# Side-chain replacements in a minibinder against a sigma 54 modulation protein

The site poses a mixed chemical problem: a binder must satisfy the backbone of an exposed β-strand, cover small nonpolar side chains, and accommodate the arginines and lysines around them. The target is the sigma 54 modulation protein / S30EA ribosomal protein from Planctomycetaceae.

Target sequence: MTITFTDRNQLLTHQLKQLCERRLEYALSRFQSMIKSIEFSVSDLNGPRGGIDKACRVRIRHRTGHVIVNHKHEDLAVCISKIAEKASRALSRKRSRSQKFNRTRHTDLIET

Starting minibinder, 66 residues: MSLFEEFDRRMNEFYERNYARLKSSYYIYIDDDGTITLVTDDDEEEVLDLSDPDEAFEKFRRLLLQ

Structure prediction before any mutation:
């Protein structure tokens, strides 16, 4: 699974990029066959003054659409973890909707 | 330069410029039928209709404001 990084302010260390790859791979592995690309970007919301918040964003291109997740936090490791969690939730919601359309709800009489 | 890509650019610019007043996160998913769903921190969920992009953006703004 290949992640493209956009980091205009050079906020992502090598270790943070590796963390991002690990968290997204773990969170998204069950969807891997449906994922075409993953783009991760980060920006400093406070600019040169410094401050507490960073904006992180992931865009996942999917076979049947795509998912965008945004999260802001002062700690990049927290942003990465939250983005991975919410990306997994977004893809789970897409899968559930797709299963409804593909399978008729007349299975009430079918055995477990 | 799709309608969604232009709308997404608009959302992202607003989010970055107003971050202190906005919820900590949001996510959007687009289904293959073109349905766009916005979800915020508190699991509020709304469908966005880009046939009227100004109305859709006002809904986005309202959902993201704390």
């Amino acid at each position: 699974m290949t992640i493209t990084f956009t980091d205009r302010n050079q906020l992502l260390t090598h270790q943070l990029k590796q963390l991002c790859e690990r968290r997204l791979e773990y969170a998204l592995s069950r969807f891997q066959s449906m994922i075409k690309s993953i783009e991760f970007s980060v920006s400093d919301l406070n600019g040169p003054r410094g401050g507490i918040d960073k904006a992180c964003r992931v865009r996942i291109r999917h076979r049947t659409g795509h998912v965008i997740v945004n999260h802001k936090h002062e700690d990049l490791a927290v942003c990465i973890s939250k983005i991975a969690e919410k990306a997994s939730r977004a893809l789970s919601r897409k899968r559930s909707r797709s299963q409804k359309f593909n399978r008729t709800r007349h299975t009430d009489l079918i055995e477990t | 330069m799709s309608l969604f890509e232009e709308f997404d650019r608009r959302m992202n610019e607003f989010y970055e410029r107003n971050y202190a007043r906005l919820k900590s996160s949001y996510y959007i998913y687009i289904d293959d039928d073109g349905t766009i769903t916005l979800v915020t921190d508190d699991d509020e969920e709304e469908v966005l209709d880009l046939s009227d992009p100004d109305e859709a953006f006002e809904k986005f703004r309202r959902l993201l404001l704390q």

The structures and the effects of each sequence change are computed, not measured. At the start, the binder's first strand pairs with the target strand around His66 to Lys72, its first helix lies against the target's sheet, and acidic side chains face a basic target helix. Each candidate is made from the working design, the best so far, and compared with it.

(1) Per the model, alanine in place of loop residue Leu22 probably leaves recognition of the target intact. The position hydrogen-bonds to target Lys72 through its backbone, which alanine also does. The starting design remains the working design.

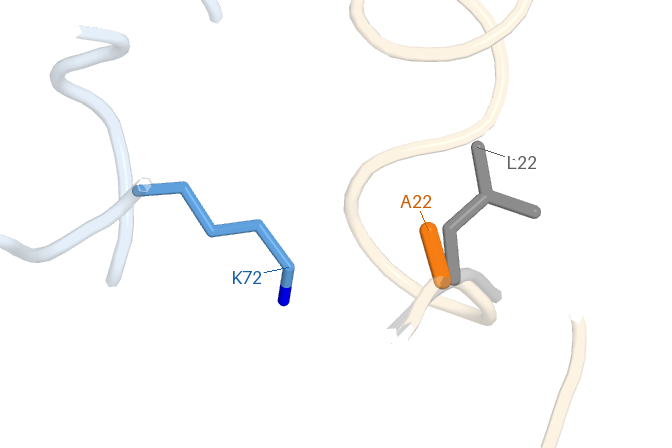
Alanine (new side chain, orange) in place of Leu22 (old side chain, gray), with target Lys72 in blue. Only one of the repeated predictions is pictured each time, with dashes for its possible hydrogen bonds; the description keeps to bonds found in a majority of the models.

(2) Against the working design, leucine in place of Ile30 is predicted to be equivalent, and is not adopted. This first-strand position stops packing against target His66 but keeps its backbone hydrogen bonds to target His66 and Lys94. New packing by neighboring strand residues may compensate.

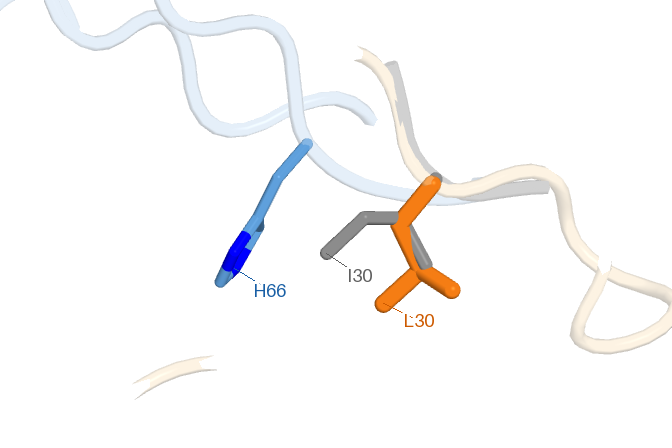
Leucine in place of Ile30, beside target His66.

(3) Introduced together, tryptophan in place of Tyr29 and glycine in place of Asp43 are a predicted setback for binding. On the first strand, tryptophan gives up target Arg93 and reaches target Val67, Ala90 and Leu91. On the third, glycine removes a salt bridge to that same arginine. Either replacement could be responsible.

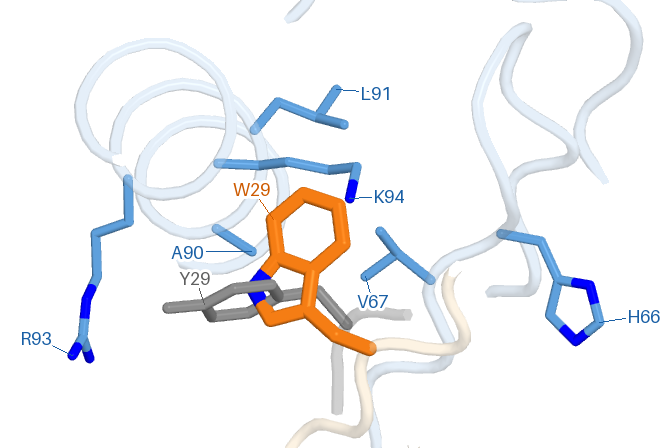
Tryptophan in place of Tyr29, among target Val67, Ala90, Leu91, Arg93 and Lys94.

(4) The model suggests that arginine in place of Ser24 severely impairs recognition. This loop serine makes backbone hydrogen bonds with target His71 and Lys72, whereas arginine holds no lasting contact. A long, positive side chain may fit poorly where the chains meet beside a lysine.

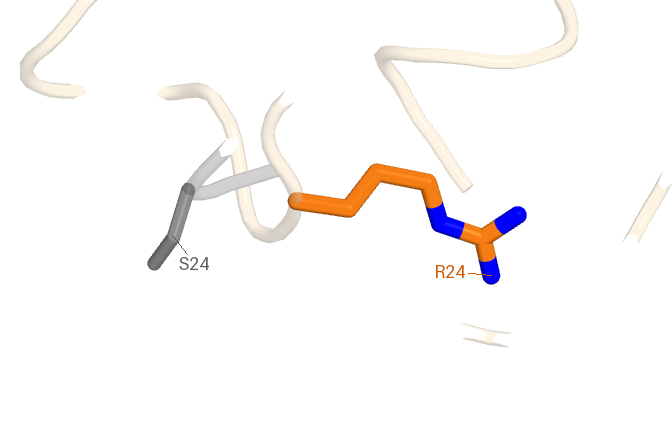
Arginine in place of Ser24, with the old binder overlaid on the new pose and no target residue close enough to draw.

(5) Relative to the working design, tyrosine in place of Asp41 is predicted to be worse. The loop aspartate only grazes target Lys86, and tyrosine finds no stable partner. Binder Tyr15 and Tyr19 also lose hydrogen bonds. Removing negative charge near the basic helix may matter, though the local contacts explain little.

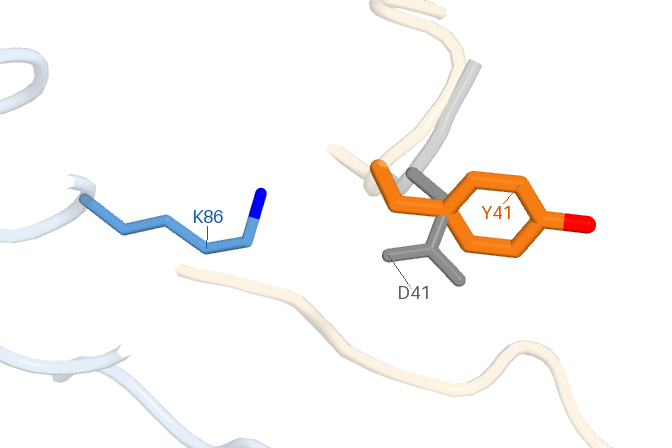
Tyrosine in place of Asp41, with target Lys86.

(6) In the first helix, aspartate in place of Asn12 and methionine in place of Tyr19 are a predicted improvement for binding. Asn12 scarcely reaches the target, whereas aspartate forms salt bridges with target Arg57 and Arg59. Methionine keeps the packing against target Leu45 and the backbone bond to Lys72 but drops tyrosine's other contacts, and the pose shifts. This comparison cannot apportion credit, and both replacements enter the working design.

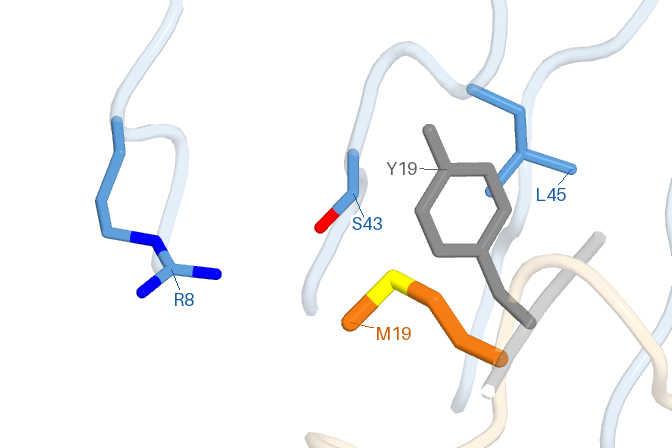
Methionine in place of Tyr19, with target Arg8, Ser43 and Leu45 and the old binder overlaid on the new pose.

(7) Per the model, restoring tyrosine in place of Met19 probably impairs recognition. The ring adds packing against target Asp53 and Lys72, but binder Asp8 loses its bonds to target Arg61 and His66. Because Asp12 stays, the result favors methionine in its own right, perhaps because a flexible chain lets the helix settle better.

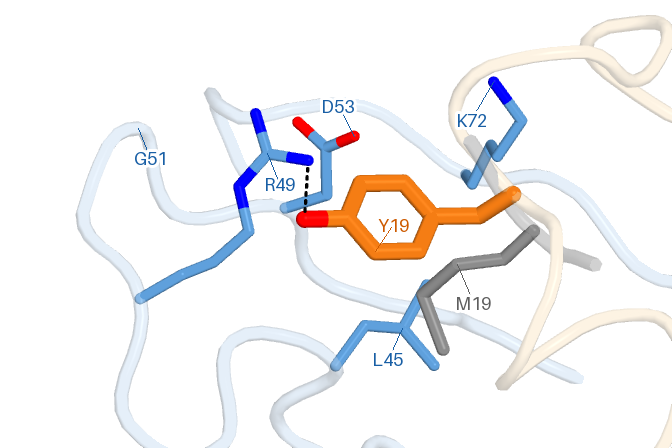
Tyrosine in place of Met19, with target Leu45, Asp53 and Lys72 and the old binder overlaid on the new pose.

(8) Compared with the working design, isoleucine in place of Ala20 plus alanine in place of Leu22 is predicted to be worse. Position 20, late in the first helix, loses its backbone bond to target Lys72, while position 22 keeps its own. The pose shifts, and binder Asp12 parts from target Arg59. Alanine was tolerated earlier, which points toward isoleucine or the combination.

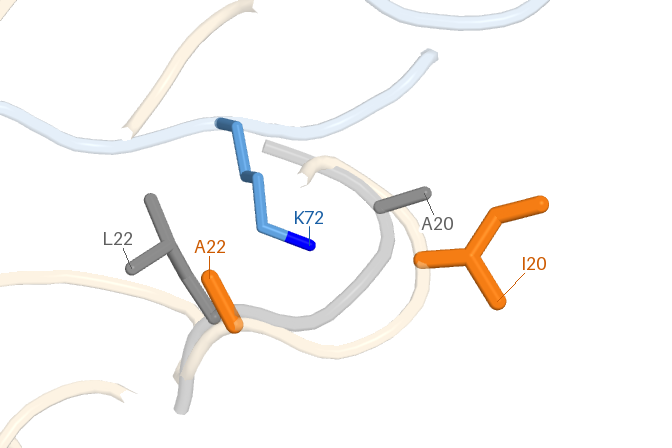
Isoleucine in place of Ala20 and alanine in place of Leu22, with target Lys72 and the old binder overlaid on the new pose.

(9) Introduced into the first helix, glutamate in place of Asp8 and arginine in place of Glu16 are an expected setback for binding. Glutamate keeps the salt bridge to target Arg59 but loses target Arg61 and His66. Arginine trades a salt bridge with target Arg8 for packing against target Leu45, and the pose moves. Poorer charge pairing is plausible, but neither replacement is isolated.

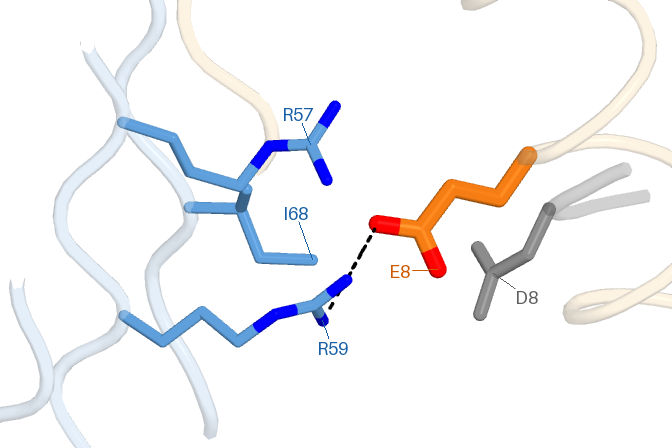
Glutamate in place of Asp8, with target Arg57, Arg59 and Ile68 and the old binder overlaid on the new pose.

(10) According to the model, tryptophan in place of Ile28 probably enhances recognition. This first-strand position keeps its backbone pairing with target Ile68 and now also packs against that residue. The broad indole ring likely covers nonpolar surface that isoleucine cannot reach. Trp28 joins the working design.

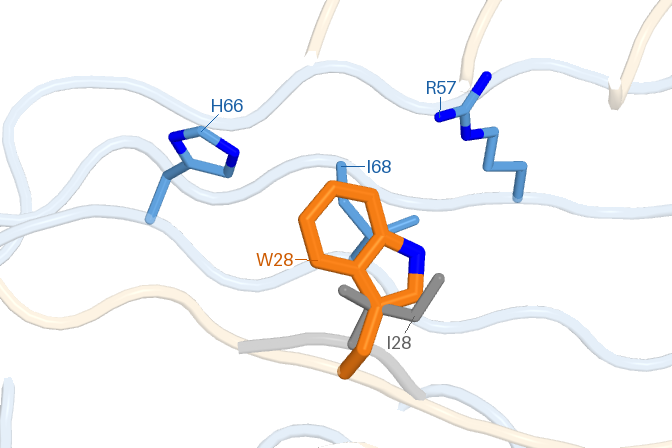
Tryptophan in place of Ile28, with target Arg57, His66 and Ile68.

(11) Against the updated working design, valine in place of Ala20 with threonine in place of Ile30 is predicted to be equivalent. Both positions keep their backbone bonds, and threonine exchanges packing against target His66 for a hydrogen bond to its backbone. Neither is carried forward.

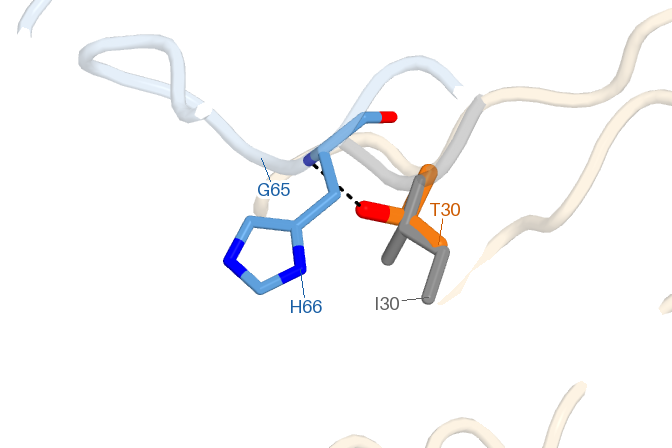
Threonine in place of Ile30, beside target Gly65 and His66.

(12) Introduced into this binder, phenylalanine in place of Leu22 is a predicted setback for binding. The backbone bond to target Lys72 persists, so the contacts do not explain the result. Given the tolerance for alanine, the loop may accept a smaller side chain more readily than an aromatic one.

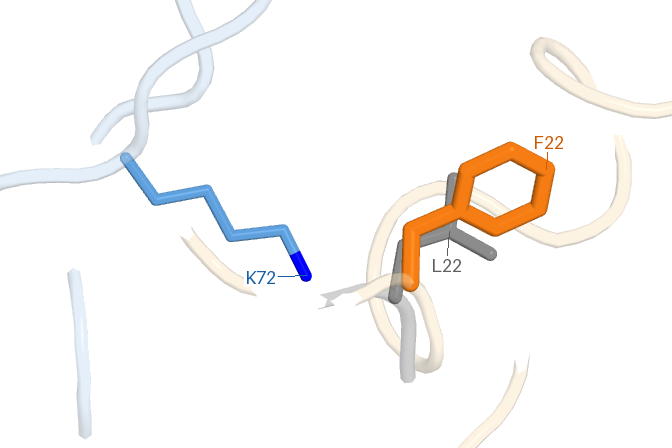
Phenylalanine in place of Leu22, with target Lys72.

(13) Per the model, leucine in place of Ile30, tried in the current working design, probably leaves recognition intact. The backbone bonds survive, as does the packing against target His66 this time. The position appears to contribute mainly through its backbone, and isoleucine stays.

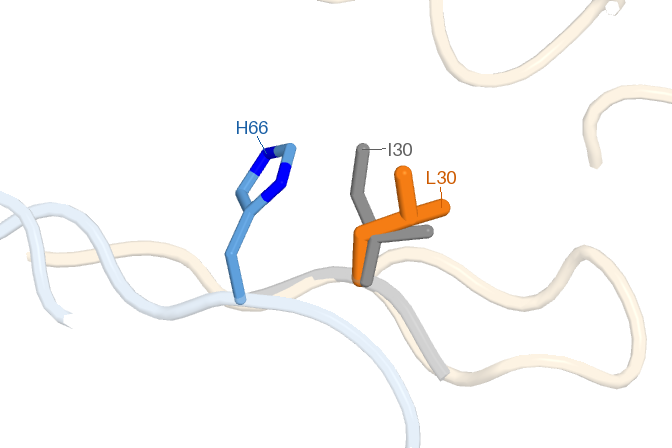
Leucine in place of Ile30, next to target His66.

(14) Relative to the working design, phenylalanine in place of Tyr15 is predicted to be far worse. Tyrosine, on the first helix, rests against target Arg57, while phenylalanine only brushes target Arg57 and Asn70. The missing hydroxyl may help seat the ring in these polar surroundings, although it makes no evident hydrogen bond to the target in the working design.

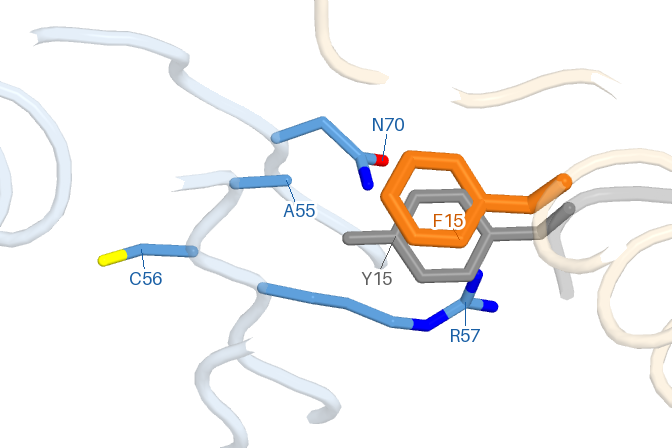
Phenylalanine in place of Tyr15, with target Ala55, Cys56, Arg57 and Asn70.

(15) Together, tyrosine in place of Met19 and aspartate in place of Glu45 are a computed setback for binding. Tyrosine keeps the packing against target Ser43 and Leu45, and the shorter third-strand acid still pairs with target Arg93. The contacts offer no explanation. Candidate 7 casts suspicion on tyrosine, while aspartate's effect remains unknown.

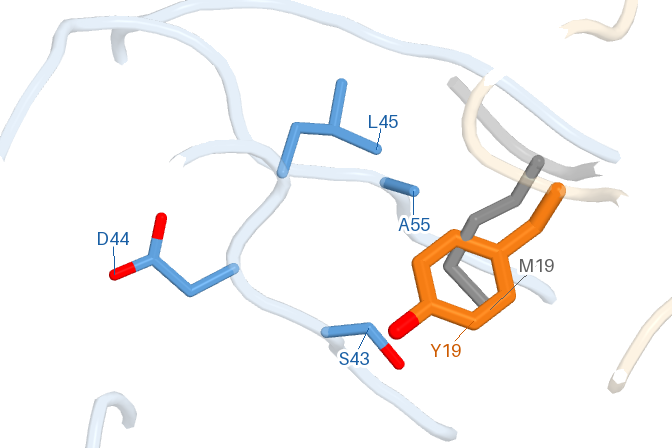
Tyrosine in place of Met19, with target Ser43, Asp44, Leu45 and Ala55.

(16) The model indicates that proline in place of Met19 probably impairs recognition. Contacts with target Leu45 and Lys72 remain, but packing against target Ser43 disappears. Proline has less reach and no amide hydrogen, so it may also strain the helix.

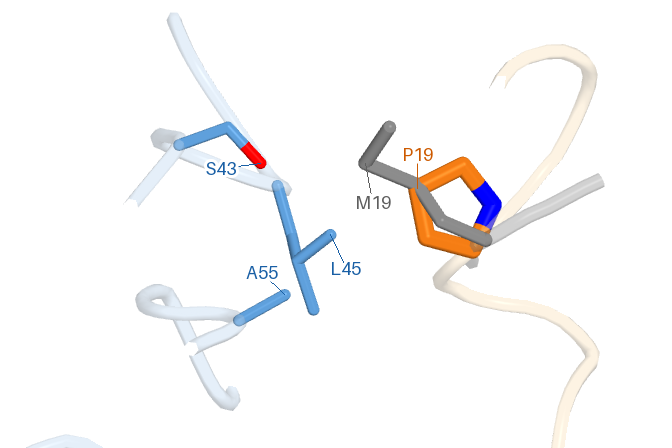
Proline in place of Met19, with target Ser43, Leu45 and Ala55.

(17) Compared with the working design, asparagine in place of Tyr29 is predicted to be better. It keeps contact with target Val67 and gives up target Arg93 and Lys94, while binder Phe4 gains packing against target Gly65 and His66. A small polar residue may ease crowding beside the target helix, although the contacts alone do not establish this. Asn29 enters the working design.

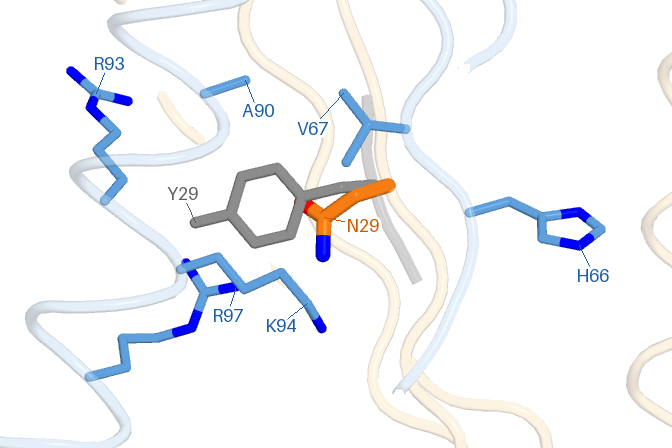
Asparagine in place of Tyr29, with target His66, Val67, Ala90, Arg93, Lys94 and Arg97.

(18) Introduced alone, isoleucine in place of Ala20 is predicted to be neutral for binding, and is not adopted. It keeps the backbone bond to target Lys72 and adds packing against target Leu45. The loss in candidate 8 therefore seems to depend on the paired replacement or on the earlier sequence.

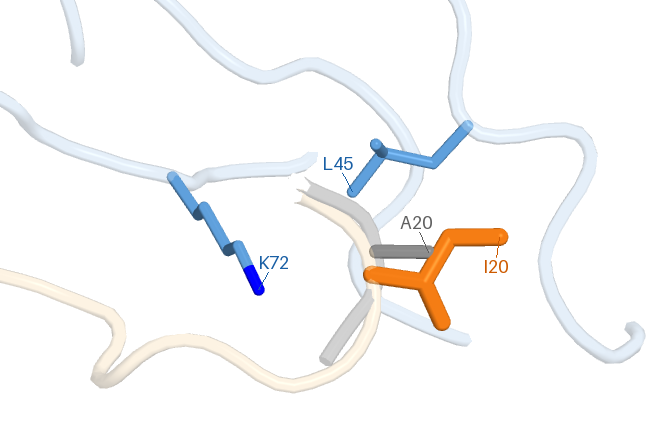
Isoleucine in place of Ala20, with target Leu45 and Lys72.

The best design overall is candidate 17, which carries Asp12, Met19, Trp28 and Asn29. It is predicted to be far better than the start, and its interface is modelled with confidence.

Final sequence: MSLFEEFDRRMDEFYERNMARLKSSYYWNIDDDGTITLVTDDDEEEVLDLSDPDEAFEKFRRLLLQ

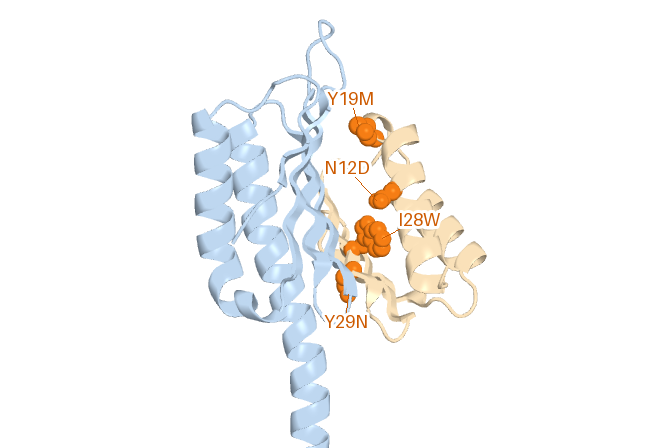
The whole final complex, with the target pale blue, the binder pale orange and the side chains that differ from the start as orange spheres.

Against this target, the predictions favor a binder that pairs its backbone, at positions 24, 26, 28, 30 and 32, with target Lys72 through Thr64. Along that stretch they prefer a small serine at 24, a broad aromatic at 28 over target Ile68, and a compact asparagine at 29, while 30 accepts isoleucine, leucine or threonine. On the binder's helix, the favored arrangement has aspartates at 8 and 12 facing target Arg59 and Arg57, tyrosine at 15, and a flexible methionine at 19 against target Leu45. Binder acids at 31, 43 and 45 meet the basic target helix.

The predictions most strongly disfavor arginine at binder position 24 and loss of the Tyr15 hydroxyl. They also count against tyrosine or proline at 19, phenylalanine at 22 and tyrosine at 41. Every candidate that removes an acid fares worse, though only the Asp41 replacement is tested alone, and added packing does not by itself ensure a predicted gain.